# Reading a Mixed Surface: A Nanobody Against a Bacterial Toxin 35 Domain

Some protein surfaces ask for two kinds of chemistry at once. The target here, a Bacterial toxin 35 domain-containing protein from Bacillota, offers the binder a greasy strand surface with Val45, Met47 and Leu52, and beside it Ile36 in a loop. Close by are the aromatic rings of Tyr38 and Trp71, two histidines (His8 and His9), and several lysines, including Lys12, Lys39 and Lys73. A binder must cover the oily part without wasting polar groups there, and still find something useful to do near the positive charges.

Target sequence: MEVKKSNHHWEKLVPDKNWGKIKEMIIDVVQNGADIPYKSVSSRVKMVNGYLVQVTYKKLPDGTIRISDAWVK

The binder is a nanobody, a single antibody domain that makes contact mostly through three loops, CDR1 to CDR3. Residues are numbered sequentially along each chain as shown, not by an antibody scheme.

Starting binder sequence: EVQLAESGGGLVEPGGSLRLSCAASGRTFDIYDMGWGRQAPGKQRELVATIVQSGVELYVDSVKGRFTISRDNAKNTVYLQMNSLKPEDTAVYYCNAIESLSPGSDGQSWGQGTQVTVSS

Backbone model:
């Protein structure tokens, strides 16, 4: 899974890479982050415990959001 | 490889102000998200402010309203204006650069740091 790749650096925030904790952070960024441009997709970014977390997603026609990728910058 | 050089640190009284500067060289500045991190003794280095390539500014809660990050792409320079300084802001402050369009990149650059001390 793209989100868990070593170059996504989740160990900086979640040392054991617990997927439940990672998902909670992704949800937080989607809900509370700032919109930034990123290639051809939607993206939000938020400061989380001294690190910058970026989440990319698509907004579907029915208004739902599908997560594409997420990483610690 | 981008090289980062910080300046502007020093000793200041609580409530005072400092302006940090970071000059970048070696690569074109405009492809980077730029930021400032700090490291207090015995703690891990943490980002406190970021200005992304598009110009959006992000701050940790503890500095919001007191610190302002800005960038001058023509001069390859990023600034941190620090107002209303508190003793807990004491740390070595590091400039940070991350390529904006490289998701999952290991390619962060950090400067050598400049000491900020807030003390009576």

In the starting model, the binder's Leu47, Thr50, Val56, Leu58 and Val60 cover the greasy region, while Leu101 and Pro103 in CDR3 lie against target Tyr38. Binder Asp33, in CDR1, forms a salt bridge with target Lys73. All structures and all outcomes here are computed from modelled complexes; nothing has been measured. Each candidate is compared with the incumbent, the best design so far.

## CDR2 against the greasy strands

The first candidate carries p.Val52Phe, in the middle of CDR2. Computed binding goes up, and the change is carried forward. Val52 only grazes target Ile36, whereas Phe52 lies against Ile36, Val45 and Leu52. The larger aromatic side chain probably covers more of the oily surface. The gain comes even though Asp33 loses its salt bridge with Lys73 and Val60 lets go of Met47.

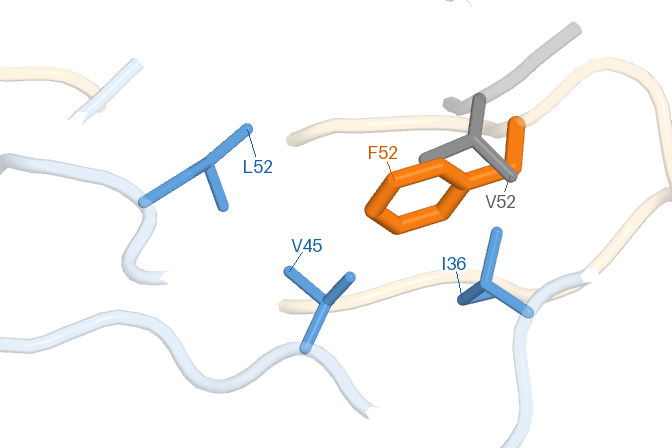
Close-up of p.Val52Phe, with the old side chain in gray, the new one in orange and target residues Ile36, Val45 and Leu52 in blue. Each close-up shows one of several predicted models, with close polar atoms joined by dashes; only those that persist from model to model count as bonds in the text.

The next candidate carries p.Phe52Leu, at the same position. It underperforms the incumbent in silico, so Phe52 stays. Leu52 keeps Val45 but gives up Ile36 and Leu52 of the target. The Asp33 salt bridge and the Val60 contact both return, yet they do not make up the difference. Leucine is greasy too, so its smaller size is the likelier problem.

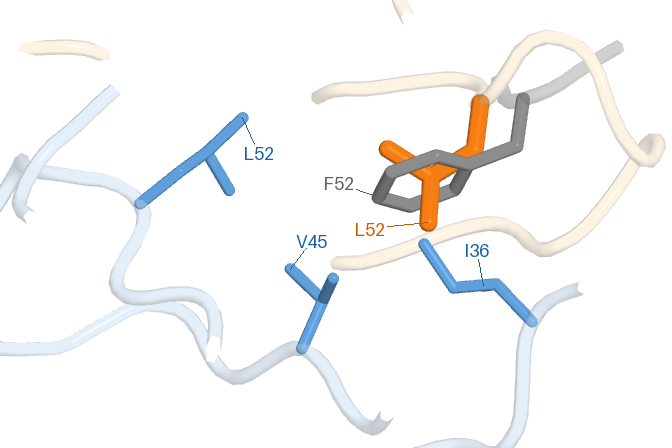
Close-up of p.Phe52Leu, with target residues Ile36, Val45 and Leu52.

## CDR3 beside the lysines, and its neighbours

Attention moves to CDR3 with p.Ser100Asp. This change is predicted to be tolerated, with no clear shift either way, and the incumbent stands. A negative charge near Lys73 sounds attractive, but in this model Asp100 touches Tyr38 and Lys73 only lightly, much as Ser100 does, and forms no salt bridge. Around it, Pro103 gains His8 and the backbone of Gly104 bonds to that of Asn7, while Ile98 loses Lys73 and Leu101 loses Tyr38 and Lys39. These gains and losses may roughly cancel.

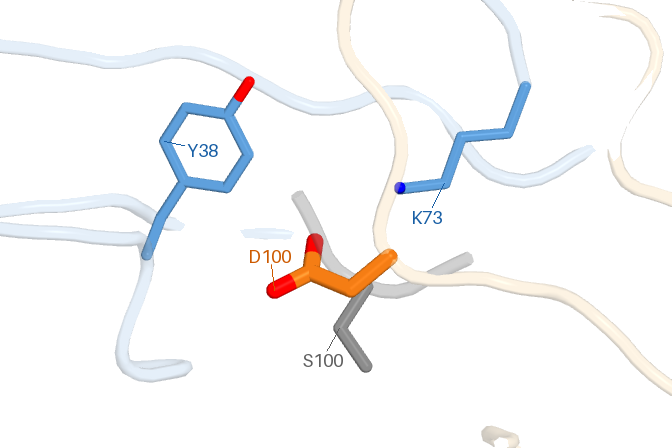
Close-up of p.Ser100Asp, with target residues Tyr38 and Lys73.

The next candidate combines p.Phe52Val in CDR2 with p.Gly104Ser in CDR3. The pair is expected to reduce affinity, and neither change is kept. Val52 falls back to a light touch on Ile36, and Leu47 and Thr50 both lose their packing on target Leu52. Ser104 keeps only a slight contact with Asn7, where Gly104 brushes several residues from Asn7 to Lys73. The first candidate already showed phenylalanine outscoring valine at 52, so the smaller side chain probably accounts for at least part of the drop; the share due to Ser104 is unknown.

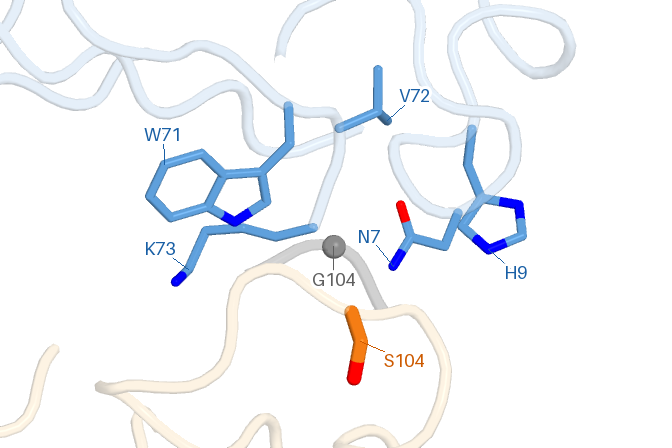
Close-up of p.Gly104Ser, with target residues Asn7, His9, Trp71, Val72 and Lys73.

Next comes p.Asp33Leu + p.Gly104Pro, one change in CDR1 and one in CDR3. Computed binding goes down, and the incumbent remains. Leu33 swaps a light contact with Lys73 for a light one with Leu52, and Pro104 has no steady contact at all. Elsewhere Phe52 loses target Leu52, and Leu101 loses Tyr38 and Lys39. New hydrogen bonds to Lys73 from the backbones of Ser100 and Ser105 do not offset this. Removing a negative charge near a lysine may contribute, but the two changes cannot be separated.

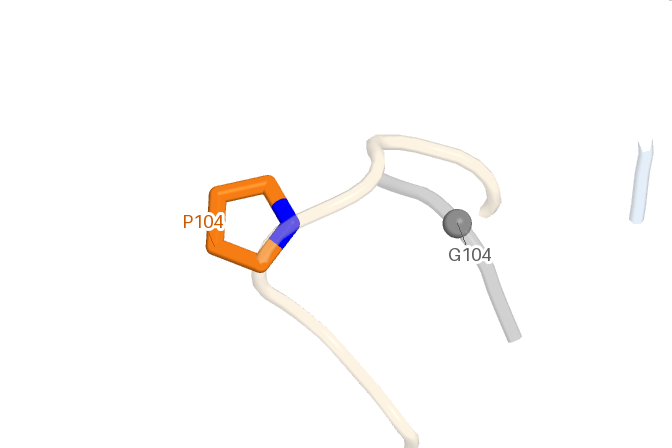
Close-up of p.Gly104Pro, with the old binder laid onto the new pose and no target residue close enough to be drawn.

The candidate p.Tyr59Leu + p.Leu101Phe alters the end of CDR2 and the middle of CDR3. Together the changes are predicted to be tolerated, though they bring no advance and are not adopted. Leu59 loses a faint contact with Met47. Phe101 still lies against Tyr38 but no longer against Lys39, and the Asp33 salt bridge reappears. One large greasy side chain replaces another at 101, which may be why so little changes.

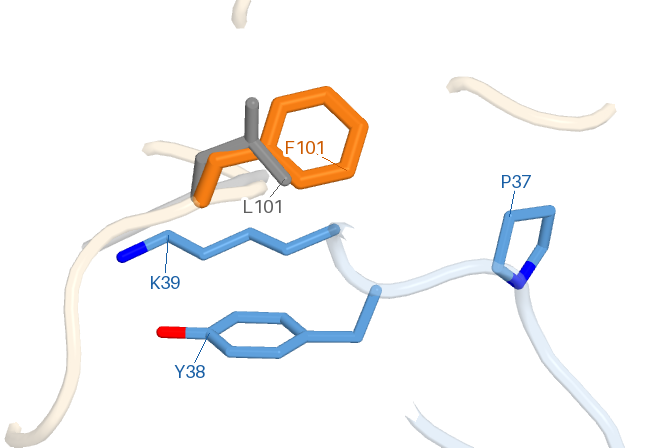
Close-up of p.Leu101Phe, with target residues Pro37, Tyr38 and Lys39.

A single change in CDR3 follows, p.Ser102Ala. In silico it performs about as well as the incumbent, which is retained. Ser102 brushes Tyr38, Trp71 and Lys73; Ala102 brushes only Lys73. Since the serine side chain makes no firm contact to begin with, there is probably little to lose by trimming it.

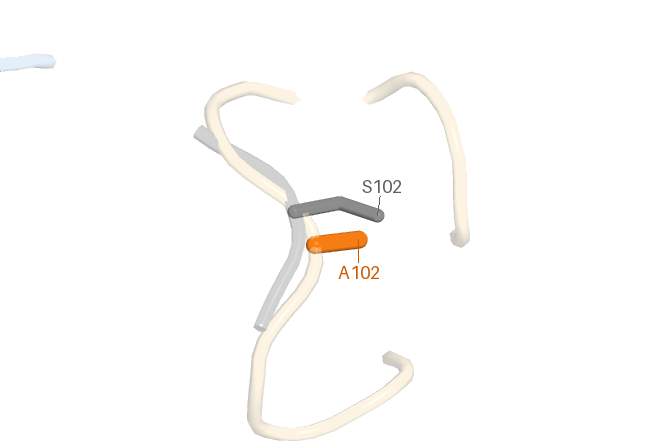
Close-up of p.Ser102Ala, with no target residue close enough to be drawn.

## Position 58, the strands and the lysine edge

The next candidate pairs p.Leu58Arg in CDR2 with p.Leu101His in CDR3. It is expected to reduce affinity, and both changes are dropped. Leu58 covers Val45; Arg58 leaves it and rests on Ala34 instead. His101 holds on to Tyr38 and Lys39, and its side chain even bonds to the backbone of Lys39, while Asp33 regains its salt bridge. With contacts at 101 preserved, the more likely weak point is a charged side chain replacing a greasy one at 58, though the pair leaves this unproven.

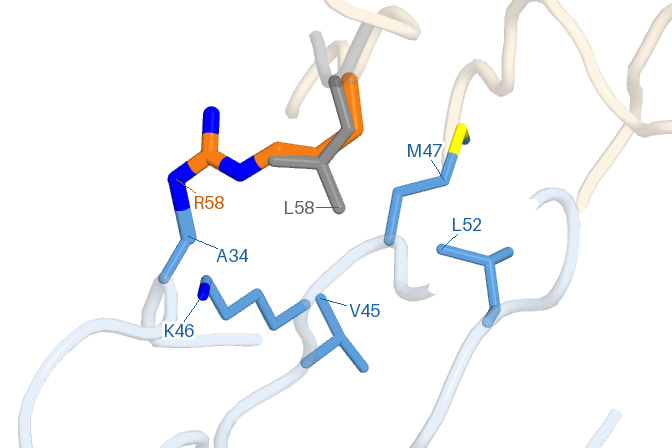
Close-up of p.Leu58Arg, with target residues Ala34, Val45, Lys46, Met47 and Leu52.

Position 58 changes again in p.Leu58Asp + p.Glu99Gln, the second change lying in CDR3. This pair is predicted to be severely damaging, and the incumbent stays. Asp58 gives up Val45 and bonds instead to the backbone of Met47. Val56 also loses Ile36, Ile98 loses Lys73 and Leu101 loses Lys39. Gln99 grazes Lys73 just as Glu99 does, but it no longer carries a negative charge. A small charged group probably suits the greasy strand badly, though the loss of charge at 99 may also matter.

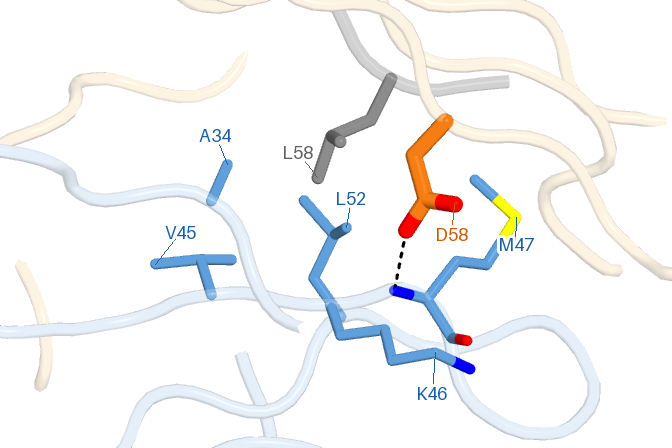
Close-up of p.Leu58Asp, with target residues Ala34, Val45, Lys46, Met47 and Leu52.

The next candidate, p.Thr50Val + p.Ile98Phe, changes CDR2 and the start of CDR3. Computed binding holds level, so the incumbent is unchanged. Val50 trades target Leu52 for Met47, and Phe98 stays against Lys73 as Ile98 does. Leu58 also reaches Met47, and the backbones of Glu99 and Ser102 form hydrogen bonds to Lys73. Those extra contacts bring no predicted gain, a reminder that a longer contact list is not a better design by itself.

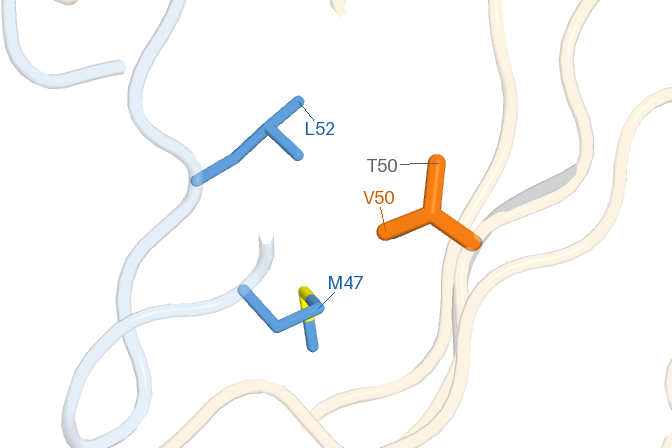
Close-up of p.Thr50Val, with target residues Met47 and Leu52.

Two CDR3 positions change in p.Leu101Tyr + p.Asp106Ser. The pair is predicted to be tolerated, without an advantage, and is not carried forward. Tyr101 keeps both Tyr38 and Lys39. Ser106 loses a slight touch on His9, and Ser105 loses its hydrogen bond to Lys12. Another large side chain at 101 seems able to do leucine's work.

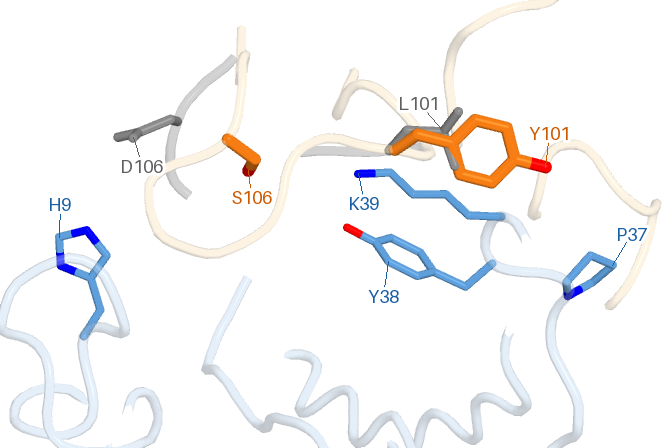
Close-up of p.Leu101Tyr and p.Asp106Ser, with target residues His9, Pro37, Tyr38 and Lys39.

The candidate p.Asp33Asn + p.Leu58Thr touches CDR1 and CDR2 together. Its computed binding falls sharply, and the incumbent holds. The model does not settle on a reliable placement for this binder, so there are no new contacts to read. Asn33 lacks aspartate's charge and Thr58 is smaller and more polar than leucine; either could hurt, and the result cannot say which does.

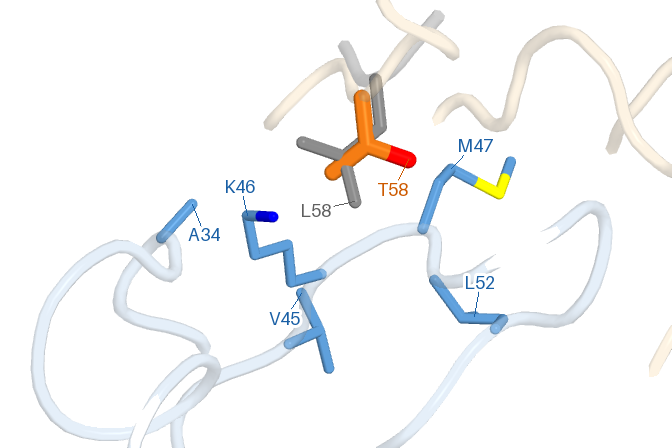
Close-up of p.Leu58Thr, with target residues Ala34, Val45, Lys46, Met47 and Leu52.

Next is p.Ser54Gly + p.Leu58Phe, both in CDR2. It underperforms in silico, and the incumbent is kept. Phe58 actually reaches more of the target than Leu58, covering Ala34, Val45 and Leu52, and the Asp33 salt bridge returns. Against that, Gly54 loses Pro37, Leu47 loses its backbone pairing with Gly50, and Ser105 loses Lys12. The bulkier ring may disturb its surroundings, but the change at 54 clouds the reading.

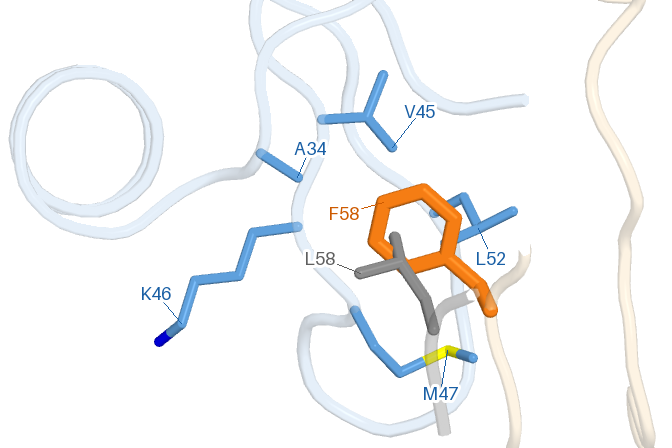
Close-up of p.Leu58Phe, with target residues Ala34, Val45, Lys46, Met47 and Leu52.

## The far end of CDR3

The next candidate carries p.Ser100Asp + p.Asp106Phe, both in CDR3. The pair is predicted to be advantageous, and both changes join the incumbent. Asp106 merely brushes His9, while Phe106 lies against His9, Trp71 and Lys73. Asp100 now rests on Tyr38 and forms a salt bridge with Lys73. Gly104 and Ser102 gain backbone hydrogen bonds to His9 and Tyr38, although Leu101 loses its packing on Tyr38 and Lys39. Since Asp100 alone brought no gain earlier, the large aromatic side chain at 106, or its partnership with Asp100, is the likelier source.

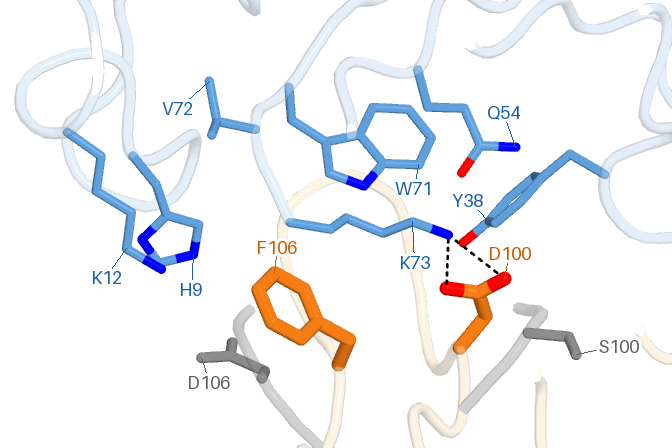
Close-up of p.Ser100Asp and p.Asp106Phe, with target residues His9, Lys12, Tyr38, Gln54, Trp71, Val72 and Lys73.

The following candidate carries p.Gln53Arg in CDR2 and p.Gln108Glu near the end of CDR3. It outperforms the incumbent in silico, and both changes are carried forward. The contacts do not explain why. Residue 53 has no steady target contact before or after, and Glu108 loses even the light touch that Gln108 has on Lys73. Neither change can be credited alone.

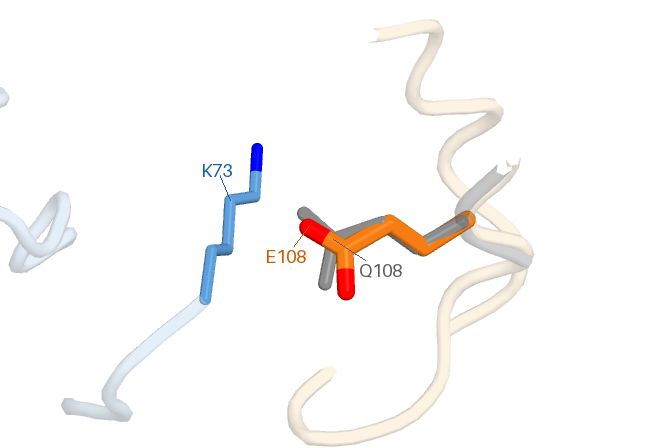
Close-up of p.Gln108Glu, with target residue Lys73.

Position 106 returns with p.Phe106Tyr. The change is predicted to be tolerated, with no clear gain, and Phe106 remains. Tyr106 keeps His9 and Lys73, loses Trp71 and gains a hydrogen bond to Lys12. Its polar group finds a partner, but the lost aromatic contact may balance that out.

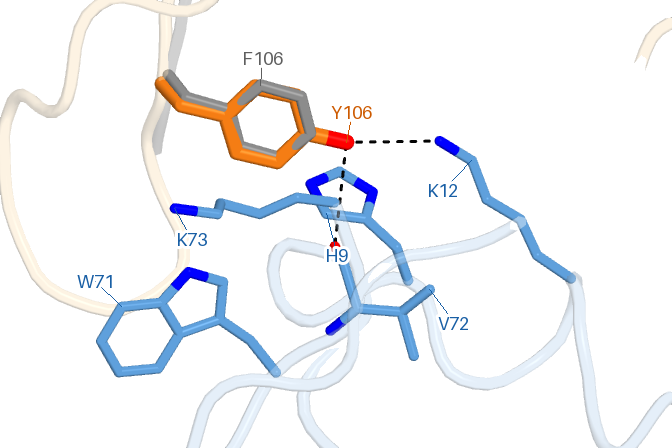
Close-up of p.Phe106Tyr, with target residues His9, Lys12, Trp71, Val72 and Lys73.

## The assembled interface

The overall best is therefore the starting nanobody with p.Val52Phe + p.Gln53Arg + p.Ser100Asp + p.Asp106Phe + p.Gln108Glu. Its computed binding is far better than that of the start, and the model places it with confidence.

Final binder sequence: EVQLAESGGGLVEPGGSLRLSCAASGRTFDIYDMGWGRQAPGKQRELVATIFRSGVELYVDSVKGRFTISRDNAKNTVYLQMNSLKPEDTAVYYCNAIEDLSPGSFGESWGQGTQVTVSS

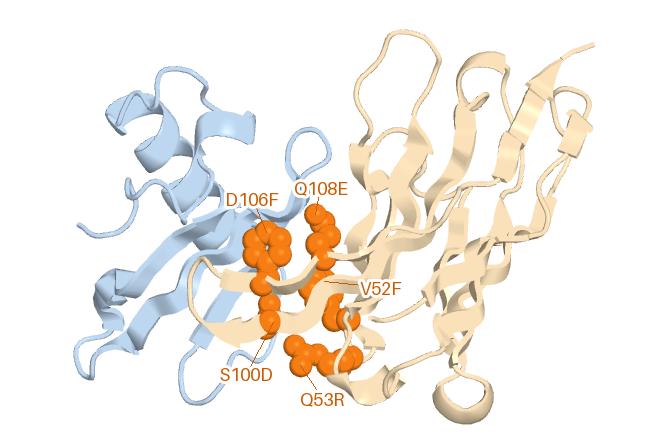
The whole final complex, with the target in pale blue, the binder in pale orange and the side chains that differ from the start as orange spheres.

## What this surface asks of a binder

The predictions favor a greasy CDR2 centred on positions 52 and 58. At 52 they prefer phenylalanine to both valine and leucine, so size matters as well as oiliness. At 58 they favor keeping leucine: arginine, aspartate, threonine and phenylalanine all arrive in candidates that score lower, though always with a second change. Charge or polarity is best avoided there, and extra bulk brings no evident benefit.

In CDR3, a large aromatic at 106 looks favorable beside His9 and Lys73, with phenylalanine and tyrosine about equal. Aspartate at 100 can pair with Lys73, but it shows no benefit without the change at 106. Position 101 accepts leucine, phenylalanine or tyrosine, and 102 accepts alanine. Both replacements of Gly104 occur in weaker pairs, so glycine is the cautious choice.

Asp33 is best left alone, since both candidates that replace it score lower, again in pairs. Its salt bridge with Lys73 is a poor guide, however: it appears in several weaker candidates and is absent from the final model. The broader lesson is to cover the oily strands first, place negative charge near the lysines where the pose allows it, and judge a design by more than its number of contacts.